The target is a bacterial FeS cluster biogenesis domain-containing protein: MIEVTETAAQAVMTSAASNECEGMALRIAARREADSGIQYQMGFDDPREGDAAFESNGVTVVVDPLSRPLLNGLVLDFGELEGVVQFVFINPNDSQG

The starting antibody Fv, with its heavy chain (HC) and light chain (LC) each numbered sequentially: VH: QVQLVQSGAEVKKPGSSVKVSCKASGGSFKNLAISWVRQAPGQGLEWMGWIMTIGGTANYAQKFQGRVIITADESSNTAYMELNSLKSEDTAVYYCAKTKFGFDLNTGGLINFYFDIWGQGTMVTVSS VL: DIVLTQTPLSLPVSLGDQASISCRSSQSLLDSNGNTNLHWYLQKPGQSPKLLIYKVSNRASGVPDRFSGSGSGTDFTLKISRVEAEDLGVYFCSQGLDQSSITFGAGTKLELK

Structure prediction before any mutation:
């Protein structure tokens, strides 16, 4: 279960339009780091066999099987973090927040 | 194709404020990012800040932090730039511009900013 | 702040000449996605700036193929193969590496001799 907030969805869709990726899914990948944190990666991609897919506020998110346990309950938000407007990963599985 | 139409020229006294509007027409205001860029007479271009038109989060150039307020109104398809505590040095043409950007694949930080569609400009003159 | 230095500041030409404008960045404009964040704008007399070239070498929609951009590292060039009257104006390079600092070069005025 992955949620994309309305503001994050708008940022995703604006970036997709800017990069000629309209209609593509947003791939979110996660890997556990040695220090118990989670490293994230995201980009535009087509769905692949084995992916989990989630729809939230008009964004289709795709997640590979290895990433799925690490991303359960993730909220992708968009706003100010440490003085910078950016995407924010709010993840109950992440020790760093 | 979206067009950006700005409010008319303004003459202001030092110490006052100005609010310039930028209306999107001929296309959707949804999923737009708008920057404000100014140009003093005979000078180059200076970026002031930007906003997502939905969600309303704005970011500002350090030079203008605390003096500029950038907002957007979805119901009127209009973005606004308000500059406070005007000085004669603020005399310039103020442009709004449709902003393109991407994001960093690893951090989610916003990158690669450029401007594909510009408003016609609004002359703001600050004189006593 | 990333400083963009344009040369020359003024470029007198005759119609039909080849023109070349340089932009040098104080640091690399390569982002983590592999894009180089150098863009060119033309401001014709009495008009708003218009996007000409984005990401070093990509022509914006409607821009004639006599315009080309090139460069790598910190050194970039805009070329006009045959200058036409509608090409006169001020050319600005710009960088947008991240939202904290978006900057422009001082401009190069392309004008008739």
């Amino acid at each position: 279960m992955i949620e994309v907030t309305e503001t994050a969805a708008q940022a995703v869709m604006t970036s997709a339009a800017s990069n000629e990726c309209e209609g593509m899914a947003l791939r979110i990948a996660a890997r556990r780091e040695a220090d118990s944190g989670i490293q994230y990666q995201m980009g535009f991609d087509d769905p692949r066999e084995g992916d989990a897919a989630f729809e939230s506020n008009g964004v289709t998110v795709v997640v590979d099987p290895l990433s799925r346990p690490l991303l359960n309950g993730l909220v992708l938000d968009f706003g100010e973090l440490e003085g910078v407007v950016q995407f924010v990963f709010i993840n109950p599985n992440d020790s760093q927040g | 194709q979206v067009q950006l139409v700005q409010s008319g020229a303004e003459v202001k006294k030092p110490g006052s404020s100005v609010k310039v509007s930028c209306k999107a027409s001929g296309g959707s205001f949804k999923n737009l990012a708008i920057s404000w860029v100014r140009q003093a007479p005979g000078q180059g271009l200076e970026w002031m800040g930007w906003i997502m038109t939905i969600g309303g989060t704005a970011n500002y150039a350090q030079k203008f932090q605390g003096r500029v307020i950038i907002t957007a109104d979805e119901s009127s398809n209009t973005a606004y730039m308000e500059l406070n505590s005007l000085k004669s040095e603020d005399t310039a043409v103020y442009y709004c511009a449709k902003t393109k950007f991407g994001f960093d694949l690893n951090t989610g930080g916003l990158i690669n900013f450029y401007f594909d569609i510009w408003g016609q400009g609004t002359m703001v003159t600050v004189s006593s | 702040d990333i400083v963009l230095t344009q040369t020359p500041l003024s470029l007198p030409v005759s119609l039909g000449d080849q023109a070349s404008i340089s932009c040098r960045s104080s640091q690399s404009l390569l982002d983590s996605n592999g894009n180089t964040n150098l863009h060119w704008y033309l401001q014709k007399p009495g008009q708003s700036p218009k996007l000409l070239i984005y990401k070093v070498s990509n022509r914006a929609s409607g821009v004639p193929d006599r315009f080309s951009g090139s460069g790598s590292g910190t050194d970039f060039t805009l070329k006009i193969s045959r200058v036409e009257a509608e090409d006169l104006g001020v050319y600005f390079c710009s960088q947008g590496l991240d939202q904290s600092s978006i900057t422009f070069g001082a401009g190069t005025k392309l004008e008739l001799k």

All structures and binding effects described here are computed predictions, not laboratory measurements.

## Variant 1: HC Leu105Arg

HC Leu105, in CDR-H3, makes a backbone-to-backbone hydrogen bond with target Met42. With arginine here, predicted affinity is much higher, and this variant becomes the current lead. The bond stays and no contact is added, so the contacts don't explain the gain. A positive charge may simply suit this acidic target.

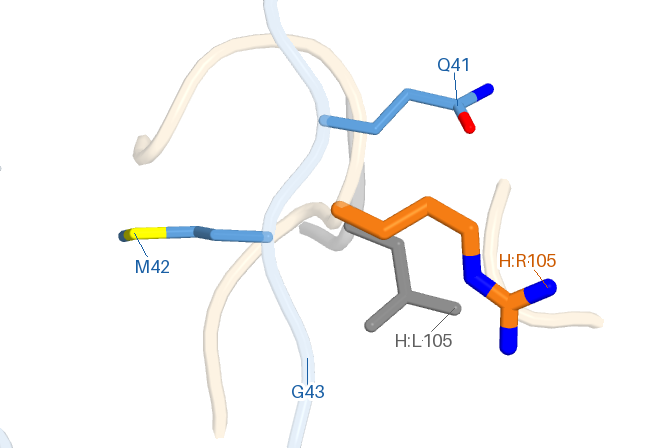
HC Leu105Arg beside target Gln41, Met42 and Gly43, with the old side chain gray, the new one orange and the target blue. The close-ups each come from a single predicted structure, whose polar contacts are dashed; the description keeps to bonds found in a majority of the models.

## Variant 2: HC Phe103His

HC Phe103, also in CDR-H3, packs against target Ser15, Met42, Gly43, Phe44 and Phe87. Histidine makes a poorer predicted binder and is dropped. It still touches Met42, Phe44 and Phe87, and adds hydrogen bonds to Ser15 and the Met42 backbone. These probably cannot repay the cost of burying a smaller, polar ring in a largely hydrophobic pocket.

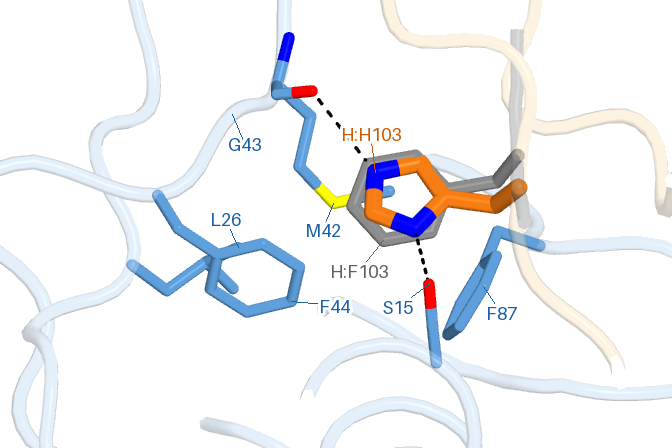
HC Phe103His with target Ser15, Met42, Phe44 and Phe87.

## Variant 3: HC Leu110Arg

In CDR-H3, HC Leu110 rests on target Phe78 and Phe87. Predicted affinity is far lower with arginine, so leucine stays. The model cannot place this variant reliably, leaving no contacts to interpret. Presumably the aromatic patch is a poor home for a charged group.

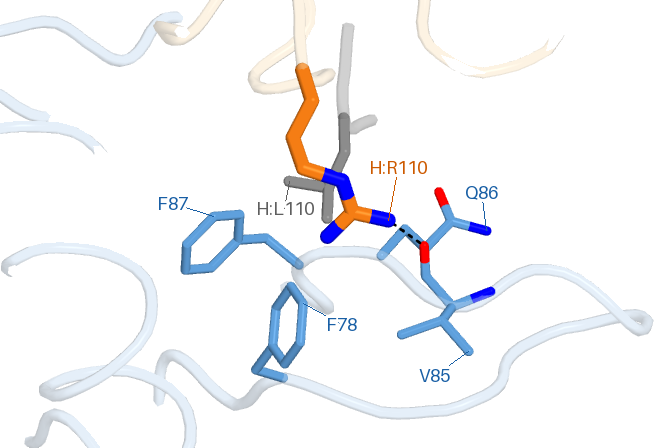
HC Leu110Arg near target Phe78, Val85 and Phe87.

## Variant 4: HC Phe101Met

HC Phe101, in CDR-H3, lies against Thr14 and Ser15 of a target helix, with backbone hydrogen bonds to Ser15, Ser18 and Asn19. The methionine variant is a much better predicted binder and takes over as the current lead.

Methionine keeps only the bonds to Ser18 and Asn19, but its surroundings shift. HC Trp50 reaches target Val85, HC Thr57 reaches target Phe78, and HC Leu110 gains a backbone bond with Val85. HC Leu110 also leaves target Phe87, and HC Met52 leaves target Gln10. A slimmer, flexible side chain may let the antibody settle better against the target's strands.

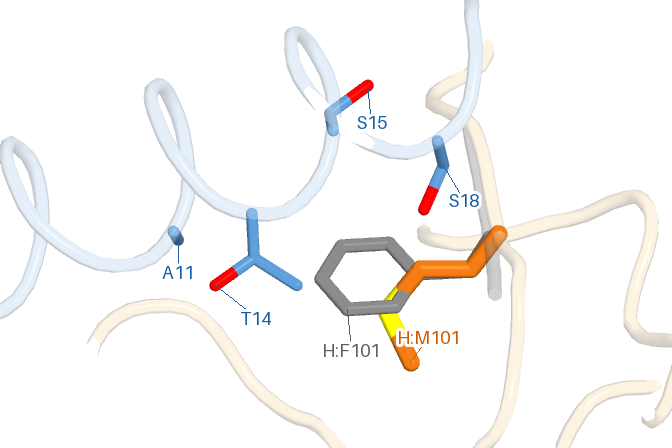
HC Phe101Met beside target Thr14, Ser15 and Ser18.

## Variant 5: HC Asn31Ser and Gly55Lys

HC Asn31, in CDR-H1, packs on target Met13 and bonds through its backbone to Thr14, while HC Gly55, in CDR-H2, grazes target Thr7. Together the changes lower predicted affinity, and neither is kept.

The serine retains the Thr14 bond but trades Met13 packing for a hydrogen bond to target Gln10. The lysine only brushes target Phe78 and Gly79. The HC Thr57 contact with Phe78 and the HC Leu110 bond to target Val85 disappear, which may matter, though neither change can be singled out.

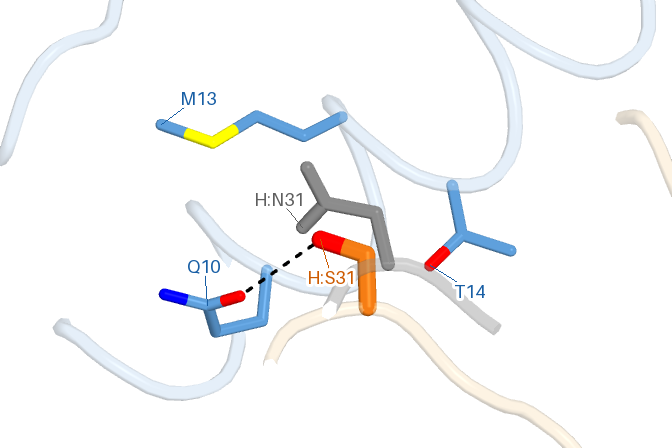
HC Asn31Ser with target Gln10, Met13 and Thr14.

## Variant 6: HC Ala33Tyr and Tyr114Thr

HC Ala33 (CDR-H1) has only marginal contact with target Thr14, as does HC Tyr114 (CDR-H3) with target Ser18. This pair gives a far poorer predicted binder and is discarded.

The new tyrosine packs on Thr14, while the threonine has no consistent target contact. HC Met52 moves from Thr14 to target Thr7, HC Asn31 loses target Met13, and HC Met101 loses its bond to target Asn19. Either crowding at the helix or weaker support for CDR-H3 could be responsible.

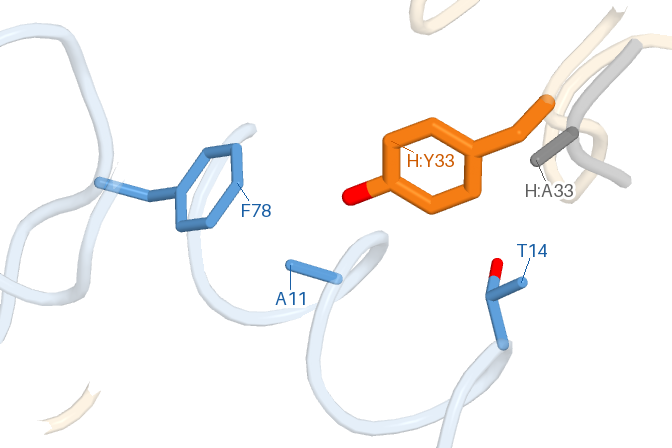
HC Ala33Tyr near target Ala11, Thr14 and Phe78.

## Variant 7: HC Lys100Asn

HC Lys100, in CDR-H3, leans on target Ser18. Predicted affinity is about the same with asparagine, so the current lead stands. Asparagine keeps the packing and adds a hydrogen bond to Ser18, which may do little more than replace one with water.

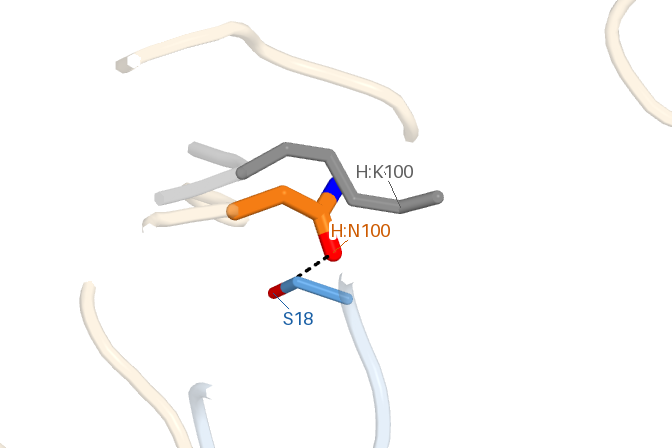
HC Lys100Asn next to target Ser18.

## Variant 8: HC Thr57Lys

HC Thr57, in CDR-H2, packs on target Phe78 and Val85. Lysine lowers predicted affinity and is not carried forward. It swaps that packing for a salt bridge with target Glu80. HC Leu110 regains target Phe87 but loses its Val85 backbone bond, and HC Met101 touches target Thr14. The salt bridge seems to be worth less than the close fit it replaces.

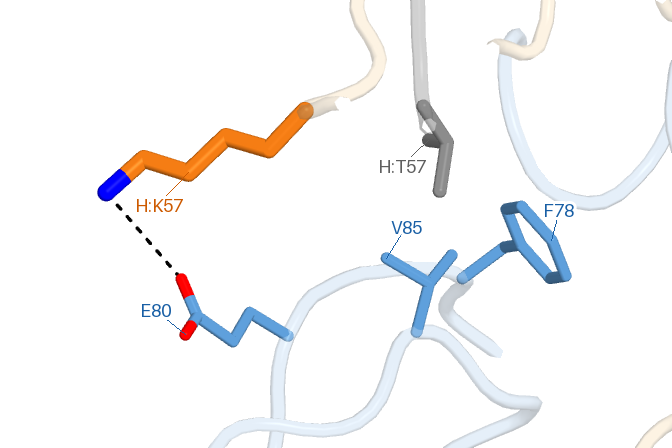
HC Thr57Lys with target Phe78, Glu80 and Val85.

## Variant 9: HC Ile54Ser and Ala58Thr

Both positions are in CDR-H2, where HC Ile54 packs on target Gln10 and HC Ala58 just reaches target Val85. Predicted affinity is higher, and the double change becomes the current lead.

Each new residue keeps its predecessor's contact. In addition, the HC Gly55 backbone now bonds to Gln10, and LC Gln99 packs on target Val84. A small polar side chain may let the loop approach Gln10 more closely, but the credit belongs to the pair.

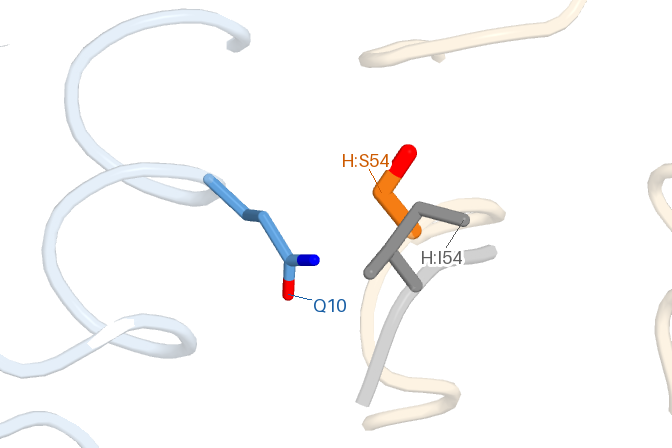
HC Ile54Ser beside target Gln10.

## Variant 10: HC Asn31Arg and Gly108Glu

HC Asn31 packs on target Met13 and Thr14, with a backbone bond to the latter. HC Gly108, in CDR-H3, pairs its backbone with that of target Phe87. The result is a much poorer predicted binder, and both changes are dropped.

Arginine holds only Met13, while glutamate keeps the backbone bond and packs on target Phe87 and Phe89. HC Trp50, Met52 and Gly55 lose contacts with target Val85, Thr14 and Gln10, respectively. Arginine may disturb the fit along the helix, or glutamate may be unwelcome beside aromatic rings on an acidic target.

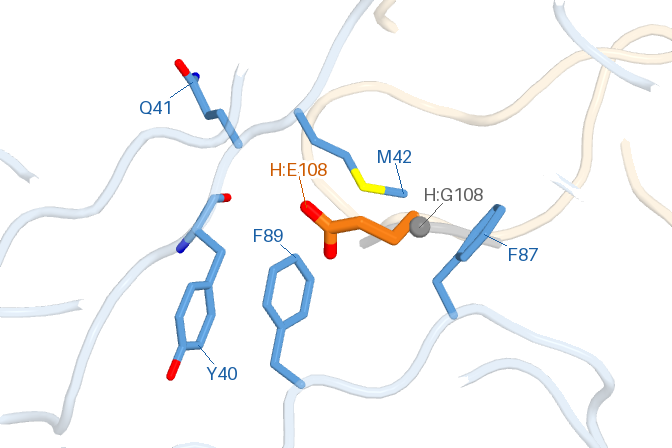
HC Gly108Glu near target Met42, Phe87 and Phe89.

## Variant 11: HC Met101Trp

HC Met101 bonds through its backbone to target Ser18 and Asn19. Predicted affinity is lower with tryptophan, so methionine remains. The large ring keeps both bonds and packs on target Ala11, Thr14, Ser15 and Phe87. However, HC Leu110 loses its bond to target Val85 while picking up Gln86, and LC Gln99 leaves target Val84. Like phenylalanine earlier, tryptophan may grip the helix at the expense of the fit along the strand.

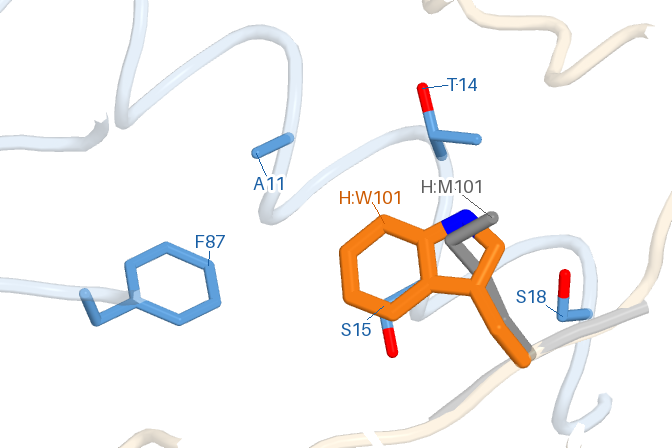
HC Met101Trp with target Ala11, Thr14, Ser15, Ser18 and Phe87.

## Variant 12: HC Phe103Leu

HC Phe103 still fills the pocket of target Ser15, Met42, Gly43, Phe44 and Phe87. Leucine makes a far poorer predicted binder and is set aside. It reaches only Met42 and Phe87. HC Asn31 also loses its bond to target Thr14, while HC Trp50 packing and the HC Leu110 bond at target Val85 vanish. Taken with histidine, this suggests the pocket needs both the size and the nonpolar character of a phenyl ring.

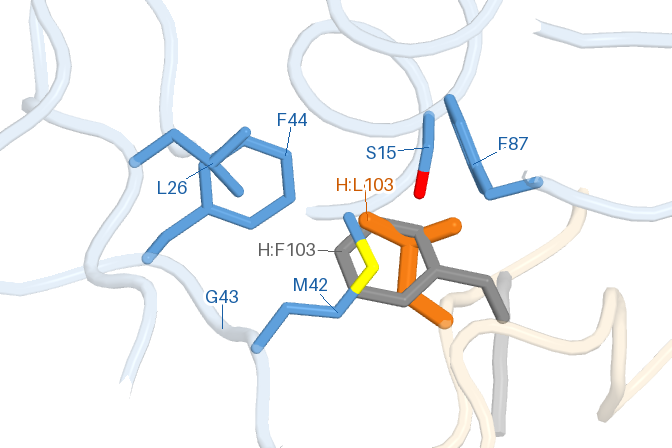
HC Phe103Leu with target Ser15, Met42, Phe44 and Phe87.

## Variant 13: HC Gly108Gln

HC Gly108 contributes only its backbone bond with target Phe87. Glutamine leaves predicted affinity essentially unchanged and is not adopted. It keeps the bond and packs on target Met42, Phe87 and Phe89. There appears to be room for a side chain, so variant 10 more likely suffers from glutamate's charge or from HC Arg31.

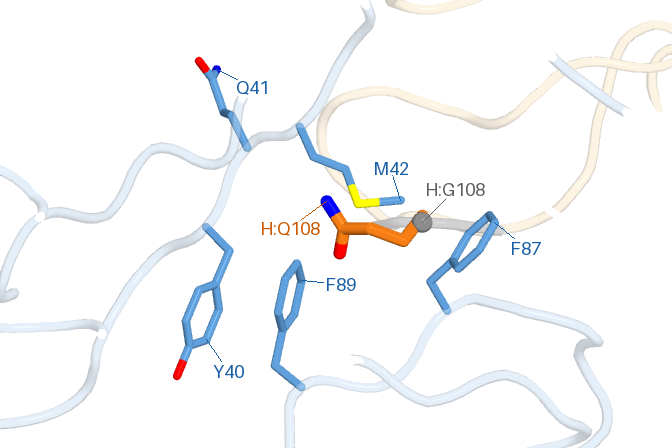
HC Gly108Gln near target Met42, Phe87 and Phe89.

## Variant 14: HC Thr57His

HC Thr57 sits against target Phe78 and Val85. The histidine variant is a comparable predicted binder, and threonine stays. Unlike lysine, histidine preserves both contacts, and it adds a hydrogen bond to target Thr7. The packing seems to count for more than an extra polar interaction.

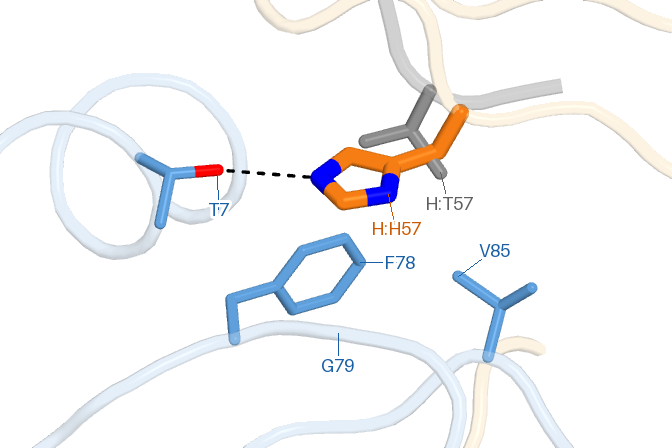
HC Thr57His with target Thr7, Phe78 and Val85.

## Variant 15: HC Gly55Ser

The HC Gly55 backbone hydrogen-bonds to target Gln10. Serine makes little difference to predicted affinity, so the current lead is retained. The bond survives, although HC Thr57 and Leu110 stop packing on target Val85. A small side chain seems tolerable here, without adding anything.

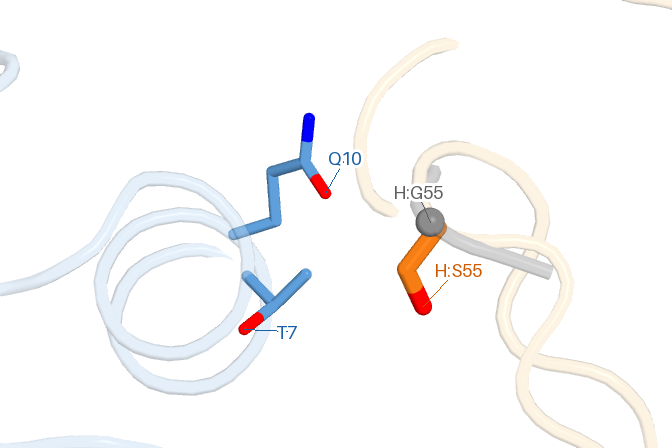
HC Gly55Ser beside target Thr7 and Gln10.

## The final design and what the target wants

The best design overall is variant 9, a far better predicted binder than the starting antibody, with a confidently modelled interface. It carries HC Ile54Ser, Ala58Thr, Phe101Met and Leu105Arg.

Its sequence is: VH: QVQLVQSGAEVKKPGSSVKVSCKASGGSFKNLAISWVRQAPGQGLEWMGWIMTSGGTTNYAQKFQGRVIITADESSNTAYMELNSLKSEDTAVYYCAKTKMGFDRNTGGLINFYFDIWGQGTMVTVSS VL: DIVLTQTPLSLPVSLGDQASISCRSSQSLLDSNGNTNLHWYLQKPGQSPKLLIYKVSNRASGVPDRFSGSGSGTDFTLKISRVEAEDLGVYFCSQGLDQSSITFGAGTKLELK

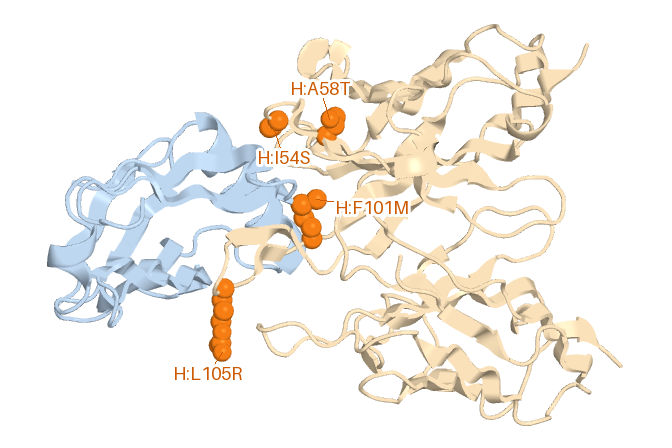
The final complex, with the target pale blue, the antibody pale orange and the changed side chains as orange spheres.

The predictions favor a CDR-H3 anchored by HC Phe103 in the pocket around target Met42, Phe44 and Phe87, with hydrophobic HC Leu110 on target Phe78 and Val85. Backbone bonds from HC positions 105, 108 and 110 hold the target's strands at Met42, Phe87 and Val85. Arginine is preferred to leucine at HC 105, and flexible methionine to an aromatic ring at HC 101.

Around that core, they favor HC Ser54 and Thr58 as a pair, and threonine or histidine at HC 57 to cover target Phe78 and Val85. HC Asn31 along the helix, and HC Trp50 and LC Gln99 at target Val85, complete the modelled fit.

They disfavor a smaller or more polar residue at HC 103 and positive charge at HC 57 or 110. Above all, they argue against chasing extra hydrogen bonds, salt bridges or bulk at the expense of the existing fit.